# Reading a nanobody interface: mutations against a Listeria DUF600 protein

The target is a DUF600 family protein from Listeria: MFDLKEFHEKQNNIIRELIQLAIDMFPEKNMADKIYVYGNMEESYFYNVLFEYQGRVFQKEDLFNQLGISKDIVSERVTNSLSEGNDNLIALKQEYLITNQQPPESIKLVYNSQTGQMSMYINYDKVTTMEYSKRADFLKWKQELNEEISKS

The starting binder is a nanobody (VHH) of 126 residues: QVQLVESGGGLVQPGGSLRLSCAASGFTFYIETNNYMGWFRQAPGQGLEAVAAINYDGVNIYYADSVKGRFTISRDNSKNTLYLQMNSLRAEDTAVYYCAALVLPLDLDDPPKDYWGQGTLVTVSS

Modelled complex:
């Protein structure tokens, strides 16, 4: 039986956690101006994040390097957040399935650290193939975001 | 301030049709958060029942088993308005019908919100 209110509350909690997991990768405080969350649930689970800092979108490793934060300091944080991120994607897909809804194949979250505002984009179509991986799709999004910022 | 205003209720004979409308203001249903809007009903002496719901992009649509094939939920994004087309009405459909919105907050520090209209009475009787 579909329980719309319970689904809504669970979805909100998962979305908040997906963003908080990205924030938790930083050893002290969130240094990103915006956080971009990529979640792909096509048969398997792929959680990853991008950070916007001073007008440019970085993969997490590149931003930490830019900030002078050593890999040793963040390695465990990043591993834990990626693992918990996948667990949250599993939970999200399960909530769609038990409520007889069509689950997303992927989601994209955009979080503005300065305003606290968030946007969510859902894709219901499979995009991965033998020649086009989830990671390739994630990195294509990074390229698109940097191109969009350049036009501003 | 979010407001939901229902209209279109009334008295109808079994087998008849009605169209309920829900005009939303104070938020934009179809933009970039996974909001849900829906219709709920409450018959005298009964609990609240979810009748139909639709998410912001229109891909996920729910109907209660009791109304499948007879009711159609739809929306007009240009008017920020939700509709419920009710066909082949039965006495068991007699209830107060509420429009509801489940809104993901734009600010992550805010709790999720649900908003309700005042309700519109639908009576199916000879």
């Amino acid at each position: 039986m579909f329980d719309l209110k319970e689904f809504h509350e669970k979805q909100n909690n998962i979305i908040r956690e997906l963003i908080q997991l990205a924030i938790d990768m930083f050893p002290e405080k969130n240094m990103a101006d915006k956080i971009y969350v990529y979640g792909n649930m096509e048969e398997s689970y792929f959680y990853n994040v991008l950070f916007e800092y001073q007008g440019r979108v970085f993969q997490k490793e590149d931003l930490f390097n830019q900030l002078g934060i050593s890999k040793d300091i963040v390695s465990e944080r990043v591993t834990n957040s990626l693992s918990e991120g996948n667990d949250n994607l599993i939970a999200l897909k399960q909530e769609y399935l038990i409520t007889n809804q069509q689950p997303p194949e992927s989601i994209k979250l955009v979080y503005n650290s300065q305003t606290g505002q968030m946007s969510m984009y859902i894709n219901y179509d499979k995009v991965t193939t033998m020649e086009y991986s989830k990671r390739a799709d994630f990195l294509k999004w990074k390229q698109e975001l940097n191109e969009e910022i350049s036009k501003s | 301030q979010v407001q939901l205003v229902e209209s279109g209720g009334g008295l109808v004979q079994p087998g008849g049709s009605l169209r309920l409308s829900c005009a939303a203001s104070g938020f934009t249903f179809y933009i970039e958060t996974n909001n849900y809007m829906g219709w709920f009903r409450q018959a005298p002496g009964q609990g609240l029942e979810a009748v139909a719901a639709i998410n912001y992009d229109g891909v996920n649509i729910y109907y209660a088993d009791s109304v499948k094939g007879r009711f159609t939920i739809s929306r007009d994004n240009s008017k920020n308005t939700l509709y419920l087309q009710m066909n082949s009405l039965r006495a068991e459909d007699t209830a107060v019908y509420y429009c509801a919105a489940l809104v993901l907050p734009l600010d992550l520090d805010d709790p999720p919100k649900d908003y309700w209209g005042q309700g519109t009475l639908v009576t199916v009787s000879s």

The target's site has a helical part, including Leu4, Phe7, His8, Asn12, Arg16, Ile19, Gln20 and Tyr96, and a strand part, including Tyr111, Gly116, Gln117 and Met118. Its loops contribute Gln101, Gln102 and Tyr124. Numbering is sequential along each chain and follows no antibody scheme.

Nothing here is measured in a laboratory: every structure is computed, and every effect is judged from the predicted interface. Each mutant is compared with the parent sequence, the best design so far. The starting nanobody cannot be placed on the target with confidence.

## P111G in the starting sequence

What happens when a rigid proline in the binder's CDR3 loop becomes a flexible glycine?

Result: The mutation is expected to hurt. Neither version has a reliable placement, so there are no contacts to explain the difference. The parent sequence stays.

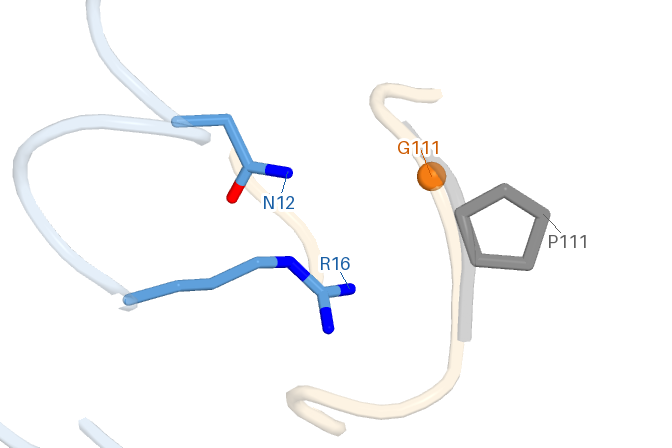
P111G near target Asn12 and Arg16, with the old side chain gray, the new one orange and target residues blue. Here and below, any dashes link polar atoms that lie close in one sampled model; only those that persist from model to model count as bonds in the text.

## L106E, D107Y and D109G

Suppose CDR3 trades a leucine for glutamate, and two aspartates for tyrosine and glycine. How does it fare?

Result: This mutant is predicted to bind better and becomes the parent sequence. The binder now has a defined position. Its Glu106 forms a backbone-to-backbone hydrogen bond with target Met118, Tyr107 lies against target Gly116 and Gln117, and Gly109 grazes target Arg16. The loop appears to settle along the edge of a target strand, but no single mutation can take the credit.

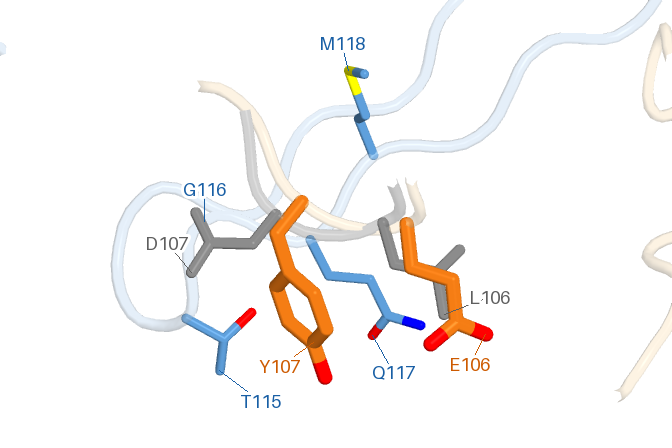
D107Y and L106E beside target Thr115, Gly116, Gln117 and Met118.

## Y30N, I31T and Y36D

What if three bulky CDR1 side chains become smaller and more polar?

Result: Binding is predicted to be far worse, and the mutant is dropped. In the parent sequence, binder Tyr30 and Ile31 only brush target Gln117 and Met120, whereas Tyr36 rests on target Leu4, Phe7 and His8 and hydrogen-bonds to Gln101. The mutant has no dependable placement. Losing the Tyr36 ring is a plausible cause, though this combination does not isolate it.

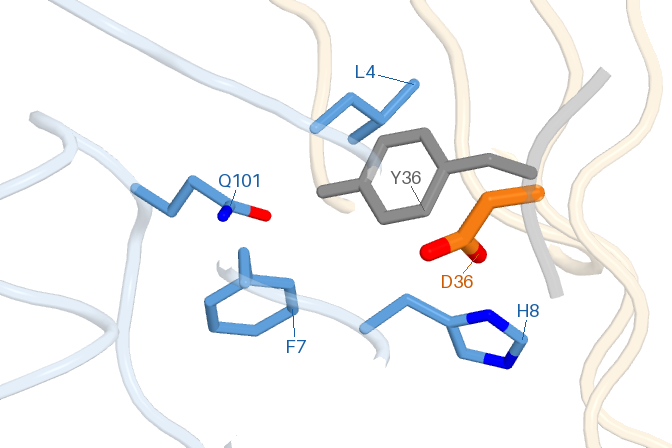
Y36D with target Leu4, Phe7, His8 and Gln101.

## L102H, V103N and L108R

How does CDR3 respond when three hydrophobic residues become polar or charged?

Result: These mutations are predicted to impair binding severely and are not kept. Beforehand, binder Leu102 contacts target Leu4 and His8, and Val103 skims His8. Binder Leu108 nestles among target Arg16, Ile19, Tyr111 and Met118, its backbone bonded to that of Gly116. Afterward the binder's position is uncertain, perhaps because the new side chains suit these partly nonpolar surfaces poorly.

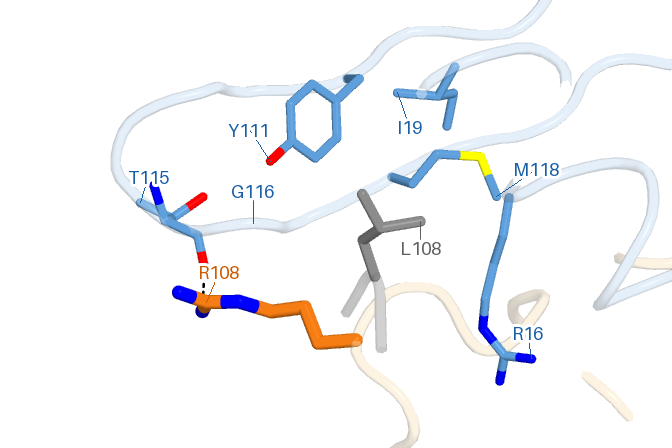
L108R with target Arg16, Ile19, Tyr111 and Met118.

## E32N, Y36D and L108K

What about asparagine and aspartate in CDR1, together with lysine in CDR3?

Result: The combination is expected to hurt greatly, so the parent sequence stands. Binder Glu32 lies against target Tyr121 in that sequence, while Tyr36 and Leu108 cover the patches around target Leu4 and Ile19. The mutant cannot be positioned reliably. Charge at both patches, including a lysine near target Arg16, may be responsible, but the effects cannot be separated.

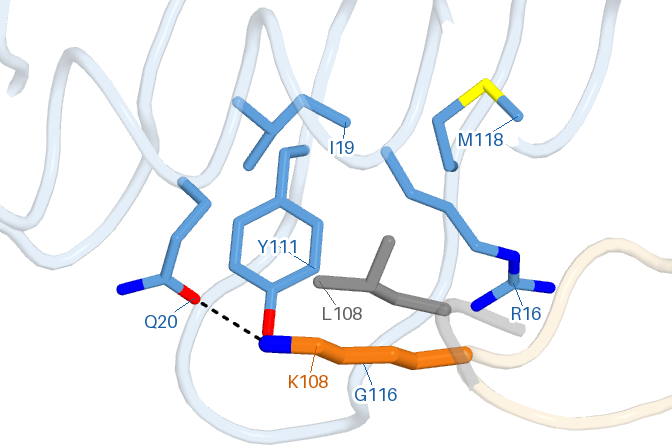
L108K with target Arg16, Ile19, Gln20, Tyr111 and Met118.

## Y107F

What does removing the hydroxyl from this CDR3 tyrosine do?

Result: Predicted binding is about the same, and Tyr107 stays. Phenylalanine lies against target Gly116 and Gln117 just as tyrosine does, suggesting that the hydroxyl adds little.

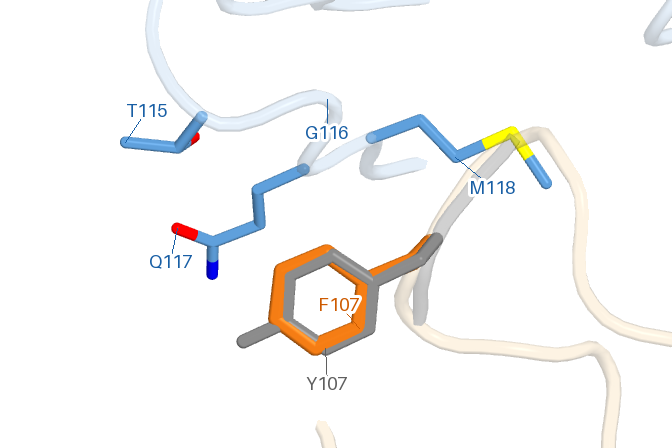
Y107F beside target Thr115, Gly116, Gln117 and Met118.

## V59Y

In CDR2, what follows when a compact valine becomes a large tyrosine?

Result: The mutant is predicted to bind worse and is set aside. Both side chains contact target Gln102 and Tyr124, so the contacts do not explain the loss. The ring may simply fit the space less comfortably.

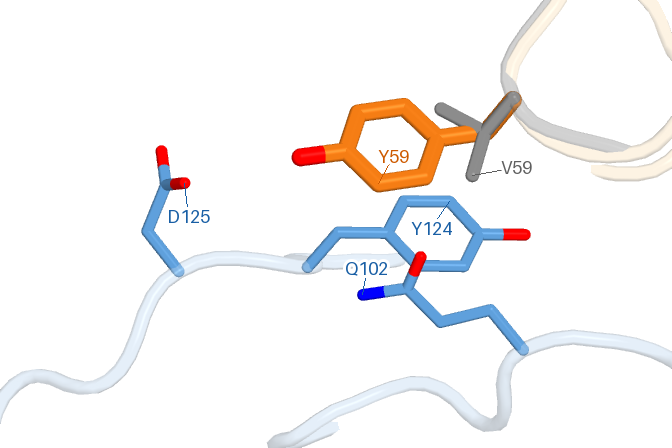
V59Y near target Gln102, Tyr124 and Asp125.

## Y62L

Elsewhere in CDR2, what follows when a tyrosine becomes a leucine?

Result: Y62L is expected to help and is carried forward. The tyrosine leans on target Phe2, near the start of the chain, whereas the leucine meets target Gln101. A smaller nonpolar side chain may let CDR2 sit more comfortably against that target loop.

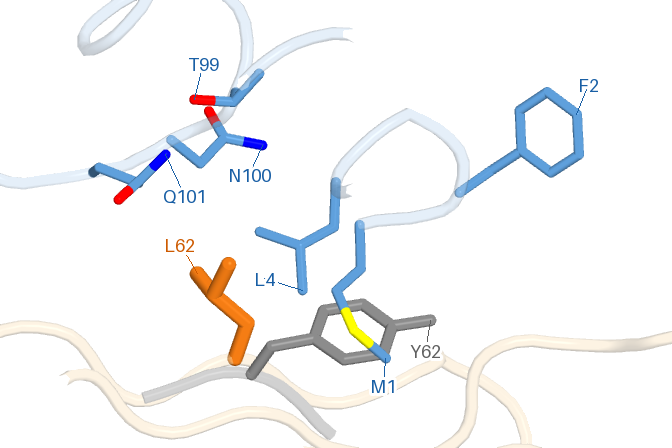
Y62L with target Met1, Phe2, Leu4, Thr99, Asn100 and Gln101.

## L108Y

How does an aromatic ring with a hydroxyl compare with leucine at this CDR3 position?

Result: The mutation is predicted to improve binding and joins the parent sequence. Tyr108 keeps leucine's contacts with target Arg16, Ile19, Tyr111 and Met118, as well as the backbone bond to Gly116. It also forms a hydrogen bond to target Gln20. Tyrosine probably suits a patch that offers nonpolar surface with a polar partner at its edge.

The rest of the loop adjusts too. Binder Asp110 gains a backbone hydrogen bond to target Asn12, and binder Pro112 meets target His8 as binder Leu102 leaves it.

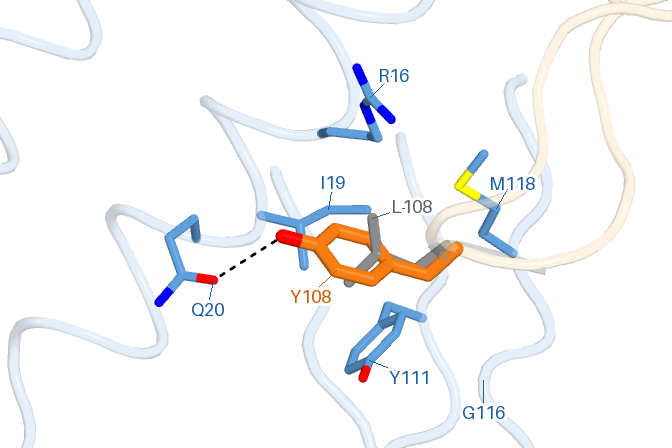
L108Y with target Arg16, Ile19, Gln20, Tyr111 and Met118.

## V59G

What if CDR2 position 59 has no side chain at all?

Result: Glycine is expected to hurt, so valine remains. Where Val59 contacts target Gln102 and Tyr124, glycine scarcely reaches Gln102. Hydrogen bonds also shift: binder Asn34 switches from target Tyr96 to Gln11, Asn60 gains one to target Tyr124, and Glu106 loses one to target Gln117. Since tyrosine also fares worse, an intermediate size seems to suit this position.

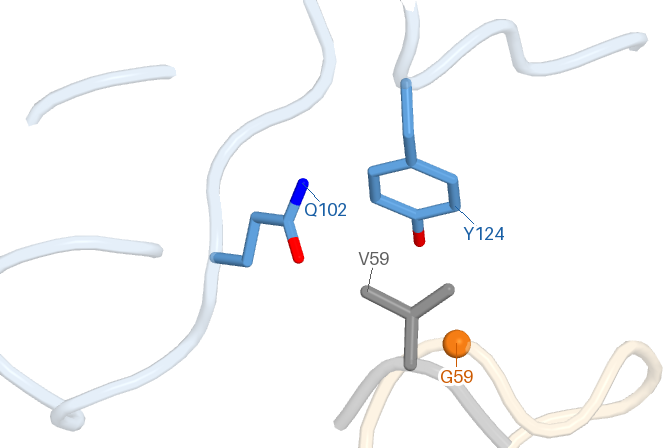
V59G beside target Gln102 and Tyr124.

## Y36A

What is the effect of changing this CDR1 tyrosine alone, to alanine?

Result: Y36A is predicted to impair binding and is not adopted. Tyr36 covers target Leu4 and His8 and hydrogen-bonds to Gln101, while alanine makes no lasting contact. Among other shifts, the bonds from binder Asn34 to target Tyr96 and from binder Asp110 to target Asn12 disappear. This single mutation supports a role for the tyrosine itself, probably through both packing and hydrogen bonding.

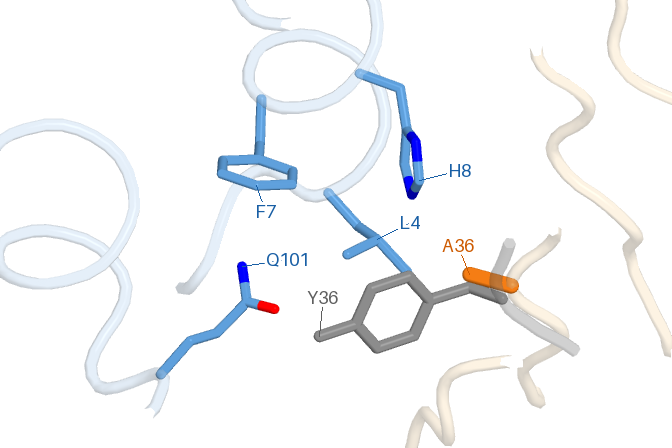
Y36A with target Leu4, Phe7, His8 and Gln101.

## V103H

How does histidine fare in place of this CDR3 valine?

Result: The mutant is predicted to bind about as well, and the parent sequence is unchanged. Either residue only skims target His8, which may explain the tolerance. Binder Glu106 loses its hydrogen bond to target Gln117 at no evident cost.

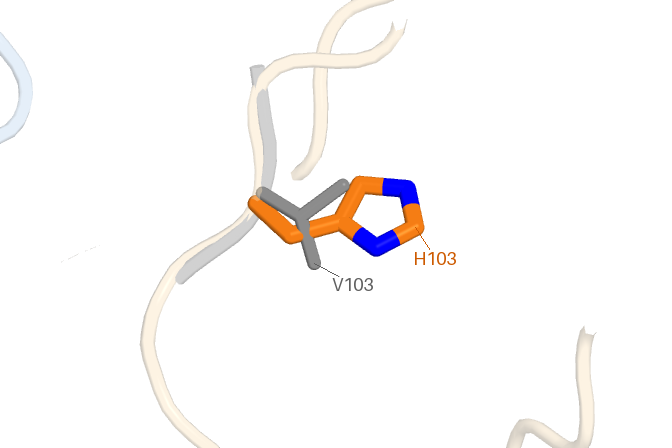
V103H, with no target residue near enough to draw.

## Y108G

What happens when CDR3 position 108 is reduced to glycine?

Result: This mutant is predicted to bind far worse, and Tyr108 stays. Glycine holds no steady contact, giving up the packing around target Ile19 and Tyr111, the hydrogen bond to Gln20 and even the backbone bond to Gly116. Binder Tyr107 moves onto target Arg16 and Tyr111 without making up the loss, and binder Asn34, Leu104 and Pro105 lose contacts too. The side chain at 108 appears to anchor the loop.

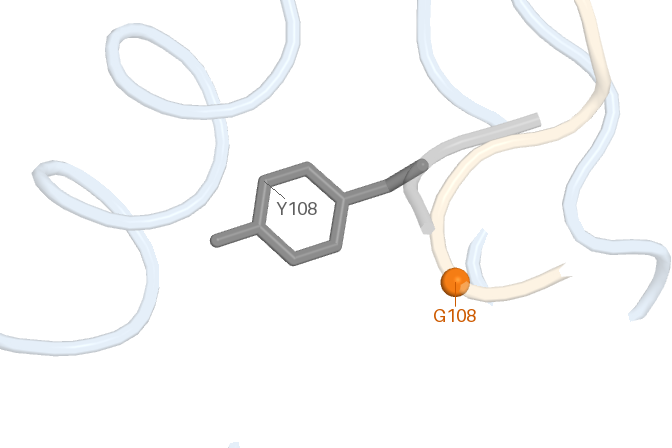
Y108G, with the old binder laid onto the new pose and no target residue near enough to draw.

## E32I

What comes of replacing an acidic CDR1 residue with isoleucine?

Result: Binding is predicted to improve, and E32I enters the parent sequence. Glu32 rests against target Tyr121, yet Ile32 has no persistent target contact, and binder Pro105 loses its contact with target Met118. The contacts do not explain this gain. An effect on the shape or charge of CDR1 is possible.

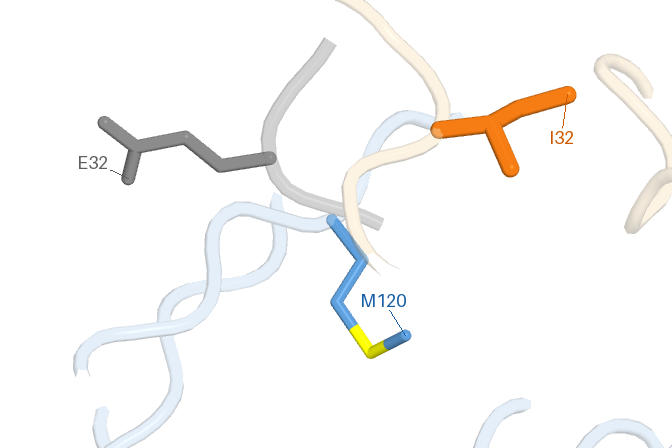
E32I near target Met120, with the old binder laid onto the new pose.

## Y36D, N60Y and L62D

Suppose CDR1 and CDR2 each receive an aspartate, and CDR2 also receives a tyrosine. What then?

Result: Together they are expected to hurt badly, and none is kept. Asp36 only grazes the patch that tyrosine covers and lacks its hydrogen bond to target Gln101. Binder Asn60 contacts target Gln101 and bonds to the backbone of Gln102, whereas Tyr60 bonds to the backbone of target Thr99 and contacts Asn100 and Gln101. Binder position 62 shifts its light touch from target Leu4, Thr99 and Asn100 to Met1 and Phe2. Given Y36A, losing Tyr36 probably contributes, but its share is unknown.

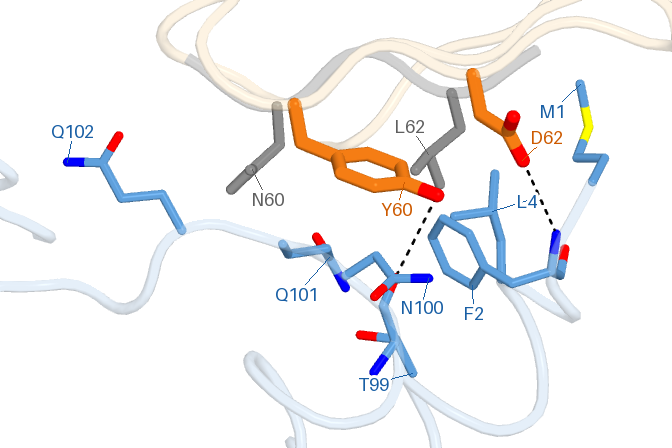
N60Y and L62D with target Met1, Phe2, Thr99, Asn100, Gln101 and Gln102.

## G109N

What does an asparagine do in place of this CDR3 glycine?

Result: Little change in binding is predicted, so Gly109 remains. Both residues just brush target Arg16. Binder Tyr108 gains a backbone hydrogen bond to that arginine while binder Asp110 loses one to target Asn12, possibly an even trade.

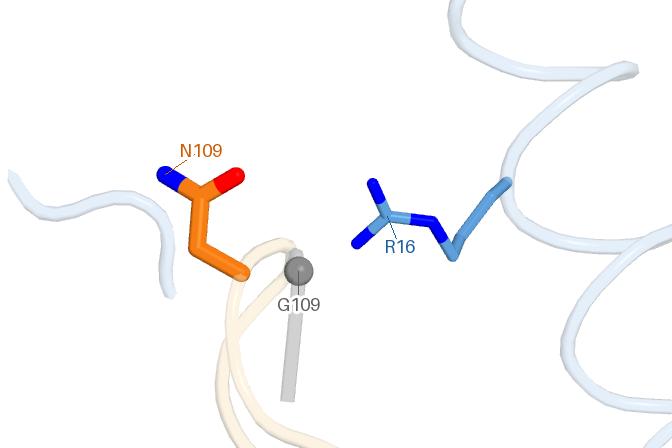
G109N beside target Arg16.

## P111G in the current parent sequence

How does the proline-to-glycine mutation in CDR3 fare in this background?

Result: It is again predicted to impair binding, and proline stays. Either residue makes only glancing contact with target Asn12. The mutant even gains a backbone hydrogen bond from binder Tyr108 to target Arg16 and a salt bridge from binder Asp114 to target Lys5, so contacts do not account for the loss. Proline may help by restricting the loop's shape.

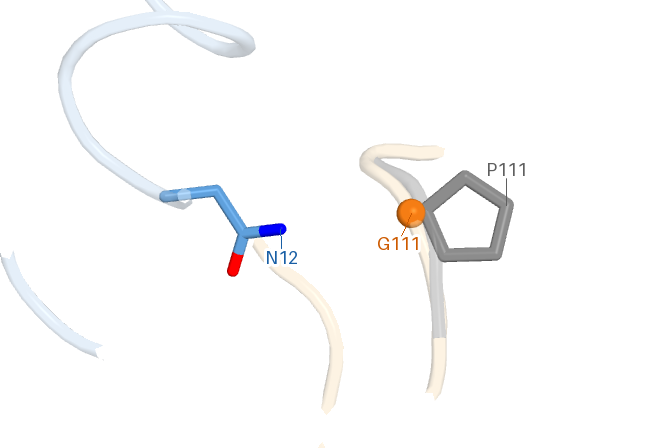
P111G beside target Asn12.

## The resulting design

The best design carries E32I, Y62L, L106E, D107Y, L108Y and D109G. It has a confidently modelled interface and is predicted to bind far better than the start.

Its sequence is: QVQLVESGGGLVQPGGSLRLSCAASGFTFYIITNNYMGWFRQAPGQGLEAVAAINYDGVNILYADSVKGRFTISRDNSKNTLYLQMNSLRAEDTAVYYCAALVLPEYYGDPPKDYWGQGTLVTVSS

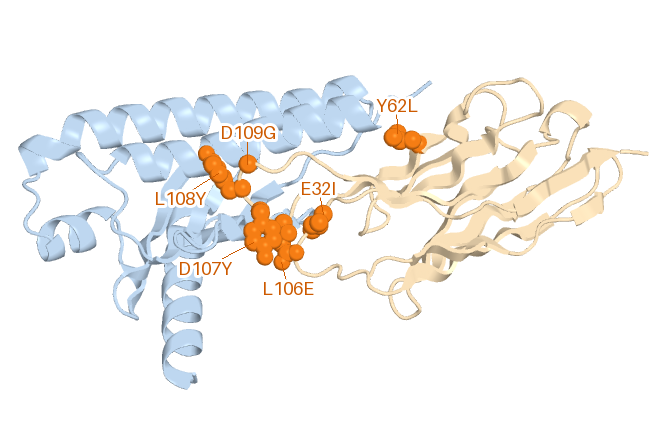
The whole final complex, with the target pale blue, the binder pale orange and side chains that differ from the start as orange spheres.

## What does this target want from a binder?

The predictions favor two aromatic anchors. At binder position 108, a large side chain fills the patch formed by target Arg16, Ile19, Tyr111 and Met118, and tyrosine, which also reaches target Gln20, outdoes leucine. At binder position 36, tyrosine covers target Leu4 and His8 and bonds to Gln101.

Around these anchors, the favored design pairs the backbone of binder residues 106 and 108 with target Met118 and Gly116, with either tyrosine or phenylalanine at 107. It keeps a compact valine at 59 against target Gln102 and Tyr124, and proline at 111. Leucine is preferred to tyrosine at 62 and isoleucine to glutamate at 32, for less certain reasons. Binder positions 103 and 109 tolerate the single mutations tried.

The predictions argue against stripping the side chain from either anchor, placing glycine or tyrosine at 59, or exchanging Pro111 for glycine. Charge at 36 or 108 also looks best avoided, although that evidence comes only from mutants with several mutations at once.